# Substitution by substitution: a nanobody against an LprI-like domain

The target is the lysozyme inhibitor LprI-like N-terminal domain-containing protein from Bacteroidota, possibly one domain of a longer chain.

Target sequence: MNKIILSLLLTFSINCFSQTQAEINQKAYDIYDKADKNLNTVYQQILIKYKSDKLFVENLKKSQRIWITFRDAEMDMKYPNYPNYYYGSIQPTCRAIYLTELTESRIKNLTIWLNGIEEGDVCSGSVKTN

Starting nanobody, numbered sequentially along the chain like the target: EVQLAESGGGLVEPGGSLRLSCAASGRDVNPGFLGWGRQAPGKQRELVATISRKRIQLYVDSVKGRFTISRDNAKNTVYLQMNSLKPEDTAVYYCNAYTKPEGGPGEESWGQGTQVTVSS

Here is the predicted structure of the unmutated complex.
């Protein structure tokens, strides 16, 4: 069998996967981008709903600034700056998934202030009662 | 090293369904991601879906809503349920795995492929 046919088959195999991996990585970051936008929406809604409670608002802003620093430290802890060969081509997808997990956990916690809490809960704190 | 064994390909009419399976085996196998790629005649191989060990599913737009990826972690097996098949889905489908051996870098592996033909 001719070497030309074998060469053509090998050539097609070499370049295929880097483009497809980039699309999968981008889809993972699109999911993170949506979670990040949702967090910003929840945060802004809380600022509006609680604008007359100045002490709470100042503490919320401080809490969110600290949380952003915490999120980035968590990312560095889980994915340290090891040499590039350590992580492989799926690494951006892995990072986006963990960013999404951290962001969704924060959304869940902050959403408590939008949902409110039942009257009579002695631990309600700043959360508005329904 | 991981070995990937695909099955479930065949001939199907447009609008039909097929279910692909791929078993991963080998020393220290527990793939962080399992997935599927495909190569149509005259085209480059493209990754179409992948699923993490925690079952987070990622799809390219061309198959989203029609294909469902799932995995059985106890068996290291990945499945691709393909519904509403179109002639454009005709390709050799390859199983894909991302693994990280103890003390080594991340590795990508591909199976030998299974033919899917969608023909009216």
């Amino acid at each position: 069998m001719n070497k030309i046919i074998l060469s053509l088959l090998l050539t097609f195999s070499i370049n295929c996967f880097s483009q497809t991996q980039a699309e999968i990585n981008q889809k993972a970051y699109d999911i993170y981008d949506k979670a990040d936008k949702n967090l910003n929406t929840v945060y802004q809604q809380i600022l509006i709903k609680y604008k007359s409670d100045k002490l709470f608002v100042e503490n919320l802003k401080k809490s969110q600034r600290i949380w952003i620093t915490f999120r980035d430290a968590e990312m560095d802890m889980k994915y340290p700056n090891y040499p590039n060969y350590y992580y492989g081509s799926i690494q951006p997808t892995c990072r986006a998934i963990y960013l999404t997990e951290l962001t969704e956990s924060r959304i869940k916690n902050l959403t408590i202030w939008l949902n409110g809490i039942e009257e009579g809960d002695v631990c309600s704190g700043s959360v508005k009662t329904n | 090293e991981v070995q990937l064994a695909e099955s479930g390909g065949g001939l199907v009419e447009p609008g039909g369904s097929l279910r692909l399976s791929c078993a991963a085996s080998g020393r220290d196998v527990n793939p962080g991601f399992l997935g599927w790629g495909r190569q149509a005649p005259g085209k480059q191989r493209e990754l179409v879906a992948t699923i993490s060990r925690k079952r987070i599913q990622l799809y390219v737009d061309s198959v989203k809503g029609r294909f469902t990826i799932s995995r059985d972690n106890a068996k290291n097996t990945v499945y691709l349920q393909m519904n509403s098949l179109k002639p454009e889905d005709t390709a050799v489908y390859y199983c894909n795995a991302y693994t990280k051996p103890e003390g080594g870098p991340g590795e990508e592996s591909w199976g030998q492929g299974t033919q899917v033909t969608v023909s009216s």

No binding was measured for any of these proteins; every structure and every effect described here was computed by a model that predicts structures.

## Step 1: F33V/T50I

F33V in CDR1 and T50I in CDR2 were introduced together into the starting design, and the pair was disfavored by the calculation. Valine is smaller than phenylalanine and lacks its aromatic ring, while isoleucine replaces threonine's hydroxyl with a purely greasy side chain. Neither the template nor the variant settled into a placement on the target that could be trusted, so there were no contacts to compare and the result stays unexplained. The starting design remained the template.

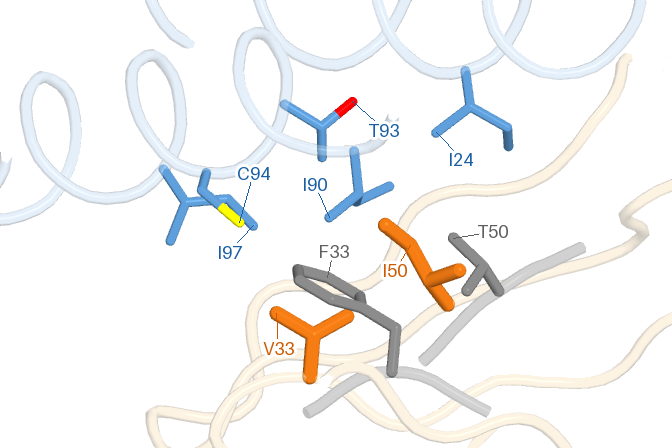
Close-up of F33V/T50I, with the old side chains in gray, the new ones in orange and target residues I24, I90, T93, C94 and I97 in blue. Each close-up shows one of several predicted models, with close polar atoms joined by dashes; the text goes by what most predictions agree on, which may be fewer bonds.

## Step 2: V29S

The calculation favored V29S, a single substitution in CDR1 that exchanges a greasy side chain for a small polar one. Before it, the binder had no reliable placement. Afterwards, S29 itself made no lasting contact with the target. Whatever helped was therefore not a direct interaction by the new serine, and the contacts do not show what it was. V29S was carried forward into the template.

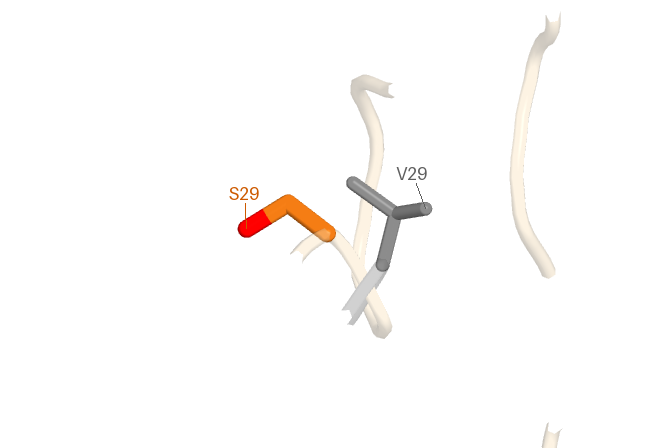
Close-up of V29S, where no target residue lies close enough to be drawn.

## Step 3: I56M

I56M, in CDR2, was strongly disfavored by the calculation. In the template, I56 lay against the target's I97, one greasy side chain on another. Methionine is also greasy, but it is longer and more flexible, and with it the model no longer gave a placement to rely on. A plausible inference is that the compact, branched isoleucine suits the spot beside I97 better than a floppy chain does. The template kept I56.

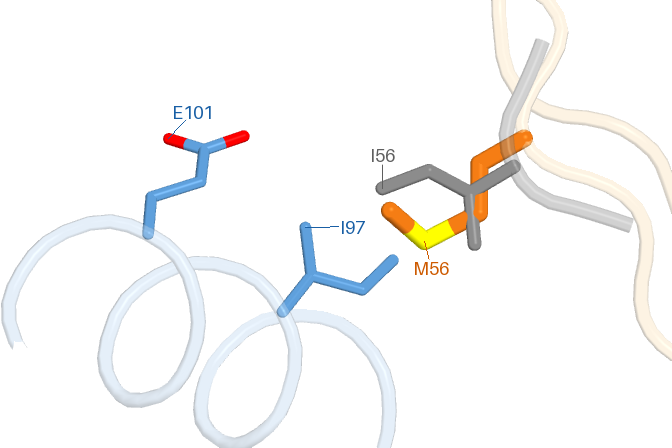
Close-up of I56M near target residues I97 and E101.

## Step 4: Y98W/K100R

Y98W and K100R, both in CDR3, were made together, and the calculation favored the pair. Y98 had hydrogen-bonded to the target's Q21 and packed against I90. W98 gave up that hydrogen bond but covered G88 as well as I90. At position 100, lysine had only packed against Y86; arginine kept that packing and added a hydrogen bond to the same tyrosine. The gain probably reflects tryptophan's larger aromatic surface, arginine's greater capacity for hydrogen bonds, or both, since this step cannot separate them. Both substitutions entered the template.

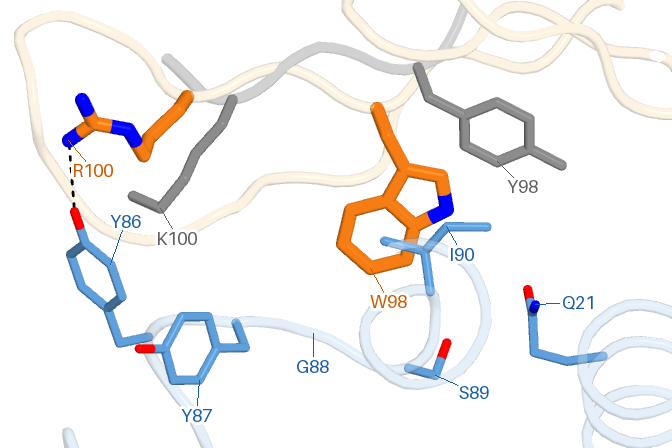
Close-up of Y98W/K100R with target residues Q21, Y86, Y87, G88, S89 and I90.

## Step 5: G32S/Q57E

G32S in CDR1 and Q57E in CDR2 were combined, and the result was favored by the calculation. The first adds a small polar side chain; the second turns a neutral one into a negative charge. None of the four residues, old or new, held a lasting contact with the target. The contacts therefore offer no explanation, and neither substitution can be credited alone. Both were carried forward.

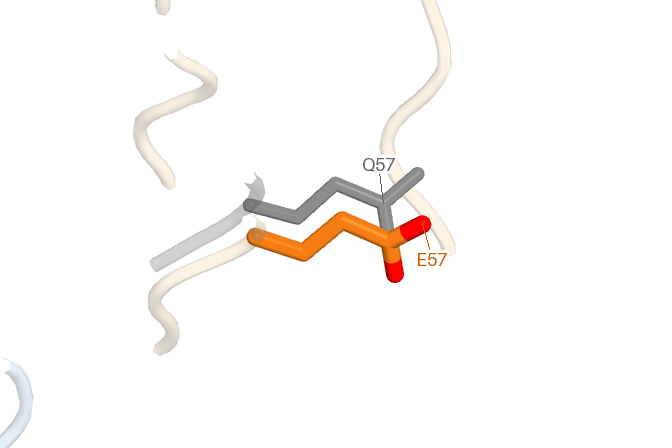
Close-up of Q57E, with no target residue close enough to be drawn.

## Step 6: R55G/G106A

With R55G in CDR2 and G106A in CDR3 introduced together, the design was again favored by the calculation. Position 55 had no lasting contact with the target as arginine, and none as glycine. Position 106 already shared a backbone-to-backbone hydrogen bond with the target's Y86. Alanine preserved it and also packed against Y87. The extra methyl group may have helped by adding a little greasy contact, though the loss of arginine's charge at 55 could have mattered too. The template took on both.

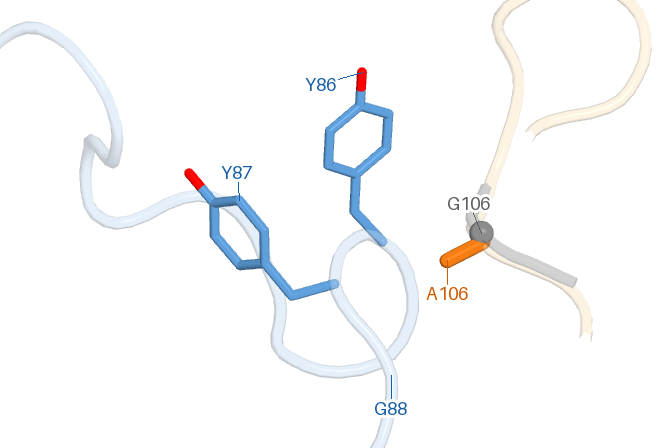
Close-up of G106A beside target residues Y86, Y87 and G88.

## Step 7: F33V/A106R

F33V in CDR1 and A106R in CDR3 formed a pair that the calculation strongly disfavored. In the template, F33 packed against four target residues, I90, T93, C94 and I97, while A106 held its backbone hydrogen bond to Y86 and touched Y87. With valine and arginine in place, no trustworthy placement remained. Valine offers less surface to that patch, and arginine puts a long charged chain where a methyl group had been, so either could be to blame. The template stayed as it was.

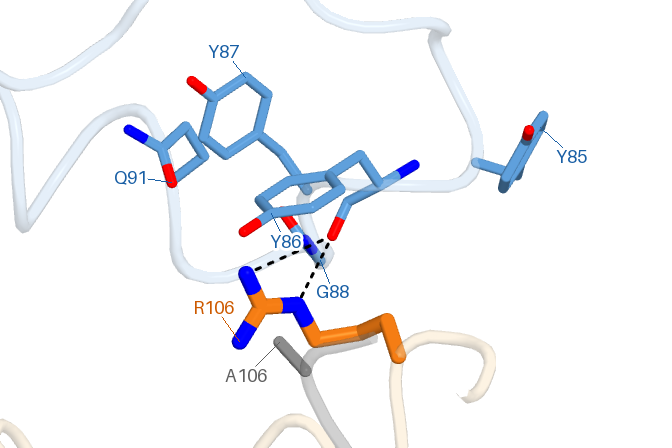
Close-up of A106R with target residues Y85, Y86, Y87, G88 and Q91.

## Step 8: E102G/G103D

E102G and G103D, neighbors in CDR3, were substituted together, and the calculation was essentially indifferent. E102 had no lasting contact with the target, and neither did G102. G103 only grazed the target's Y86, and D103 did the same. The pair removes one negative charge and adds another next door, so the overall charge is unchanged, which fits an outcome this flat. The template was not altered.

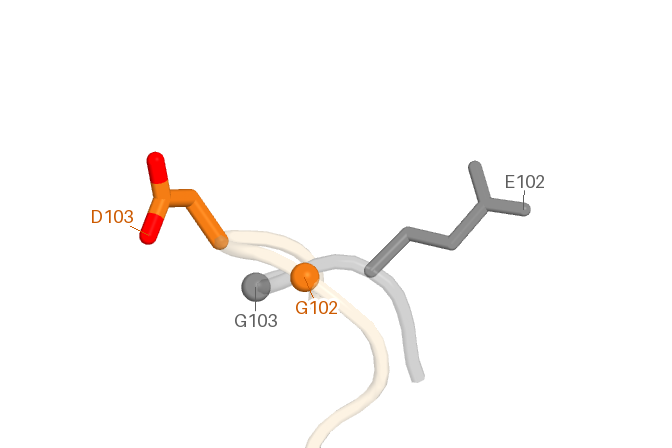
Close-up of E102G/G103D, with the old binder laid onto the new pose and no target residue close enough to be drawn.

## Step 9: A106F

Tested alone, A106F in CDR3 was strongly disfavored by the calculation. F106 actually kept both of alanine's contacts, the backbone hydrogen bond with the target's Y86 and the packing against Y87. The losses came from its neighbors: R100 no longer hydrogen-bonded to the backbone of Y86, and P105 no longer packed against Y85. The likely reason is size, with the bulky ring disturbing residues around it. A106 remained in the template.

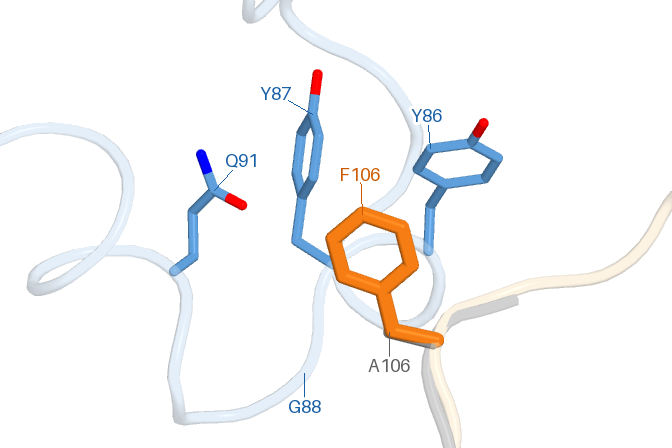
Close-up of A106F with target residues Y86, Y87, G88 and Q91.

## Step 10: Y59N/G103W

Y59N in CDR2 and G103W in CDR3 were disfavored as a pair by the calculation. Y59 had made only slight contact with the target's I24 and K27, and N59 did no better. G103's light touch on Y86 vanished with tryptophan, despite its much larger side chain. Elsewhere, the binder's K64 came close to the target's K27. Two positive charges near each other should repel, which may account for part of the drop. The template was unchanged.

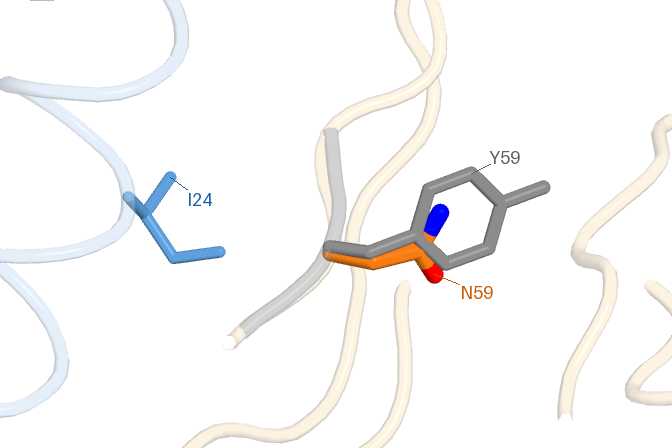
Close-up of Y59N near target residue I24.

## Step 11: W98H/G103I

The calculation also disfavored W98H combined with G103I, both in CDR3. W98 had packed against the target's G88 and I90, whereas H98 reached only I90. I103 lost the faint contact that G103 had made with Y86, and R100 lost a hydrogen bond to Y86. Histidine's smaller, more polar ring is a reasonable suspect, but the substitution at 103 came with it. Both were left out of the template.

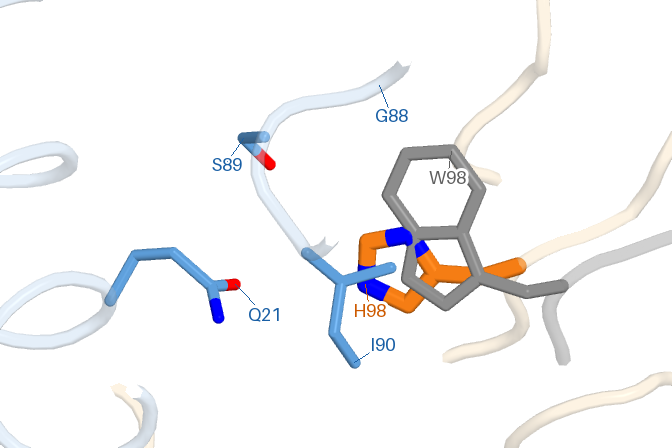
Close-up of W98H with target residues Q21, G88, S89 and I90.

## Step 12: G103D

G103D, this time on its own in CDR3, made no real difference in the calculation. Aspartate brushed the target's Y86 just as lightly as glycine had. With so little contact before or after, a new negative charge here probably has little to act on. The template kept G103.

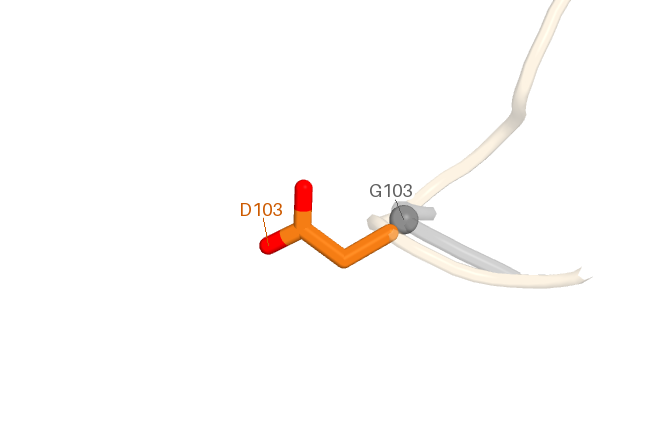
Close-up of G103D, with no target residue close enough to be drawn.

## Step 13: W98H/A106V

W98H and A106V, both in CDR3, were disfavored together by the calculation. H98 again packed against the target's I90 but not G88. V106 retained the backbone hydrogen bond with Y86 and the packing against Y87, yet R100 lost its hydrogen bond to the backbone of Y86. The smaller aromatic surface at 98 probably contributed, although valine's extra bulk at 106 cannot be excluded. W98 and A106 stayed in the template.

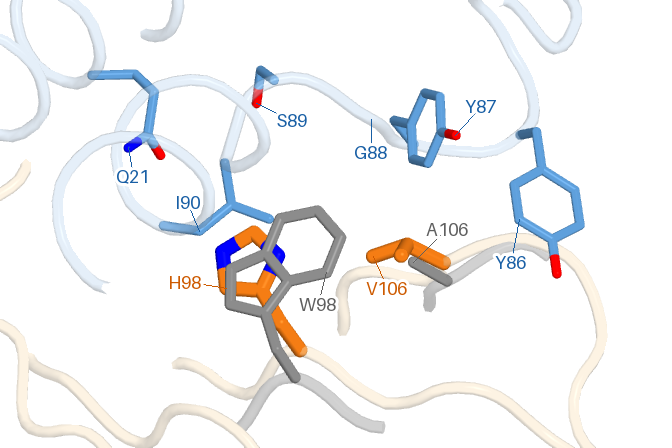
Close-up of W98H/A106V with target residues Q21, Y86, Y87, G88, S89 and I90.

## Step 14: Y59D/W98Y

Y59D in CDR2 and W98Y in CDR3 were paired, and the calculation disfavored the result. D59 gained a salt bridge with the target's K27 and a hydrogen bond to it through its own backbone, and the binder's V60 newly packed against T20. Against that, K64 came near K27, like charge facing like. Y98 hydrogen-bonded to Q21 and packed against I90, but lost G88. The new salt bridge evidently did not make up for the rest, and tryptophan's lost surface may be one cost. The template did not change.

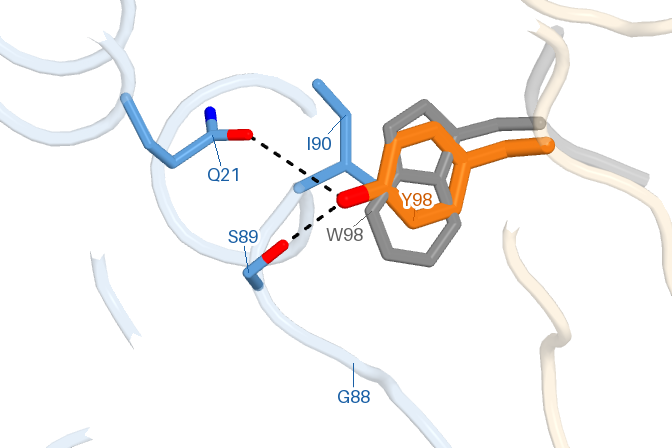
Close-up of W98Y with target residues Q21, G88, S89 and I90.

## Step 15: F33E/R100M

F33E in CDR1 and R100M in CDR3 were strongly disfavored together by the calculation. E33 still packed against the target's I90 but lost T93, C94 and I97. M100 still packed against Y86 but lost both of arginine's hydrogen bonds there, one to the side chain and one to the backbone. A charged group suits a largely greasy patch poorly, and methionine cannot replace arginine's hydrogen bonds; the two effects were not separated. The template kept F33 and R100.

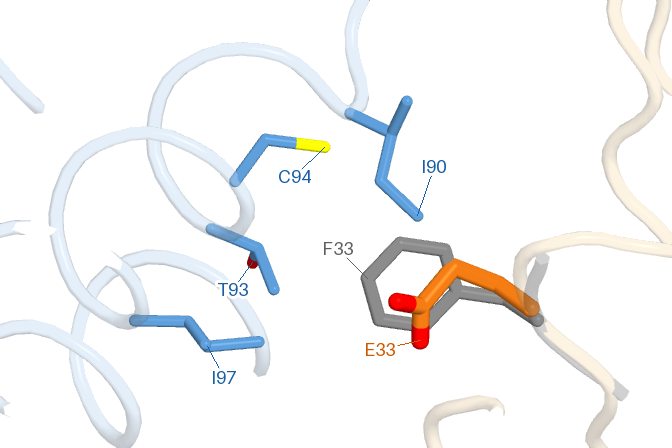
Close-up of F33E with target residues I90, T93, C94 and I97.

## The final design

The best design is the template left by step 6. It carries V29S, G32S, R55G, Q57E, Y98W, K100R and G106A, and the calculation strongly favored it over the starting design.

Final nanobody sequence: EVQLAESGGGLVEPGGSLRLSCAASGRDSNPSFLGWGRQAPGKQRELVATISRKGIELYVDSVKGRFTISRDNAKNTVYLQMNSLKPEDTAVYYCNAWTRPEGGPAEESWGQGTQVTVSS

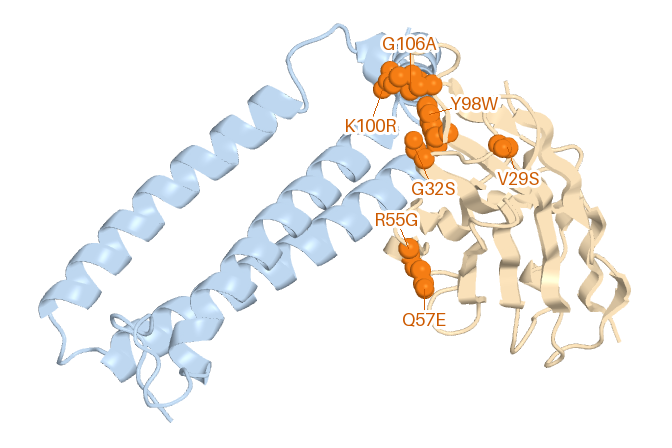
The whole predicted complex, with the target in pale blue, the binder in pale orange and the side chains that differ from the start as orange spheres.

## What this target wants from a binder

The predictions favor a greasy center. F33 covers I90, T93, C94 and I97 on the target, and I56 adds to the contact with I97. A large aromatic side chain is favored at 33: valine and glutamate both appeared only in disfavored designs, though always with a partner substitution. At 56, isoleucine was clearly preferred to methionine in a direct test.

Around the target's Y85 to I90, CDR3 does the work. Tryptophan is favored at 98, where histidine and tyrosine both lost contact with G88, but each was tested only in company. Arginine is favored at 100 for its hydrogen bonds to Y86, with the same caution. Position 106 wants something small: phenylalanine alone was strongly disfavored, while arginine and valine fared badly in pairs.

At the other edge, L47, L58 and V60 give greasy contact around T20 to A28, and D61 pairs with K27 despite lying near E23. K54 forms a salt bridge with E101. None of these was varied, so their importance is inferred from the predicted contacts alone.

The predictions advise against bulk at 106, charge at 33 and positive charge drifting toward K27. Position 103 tolerates aspartate but gains nothing from it. Finally, the favored changes at 29, 32 and 57 touched nothing on the target, a reminder that contacts explain only part of what the calculation prefers.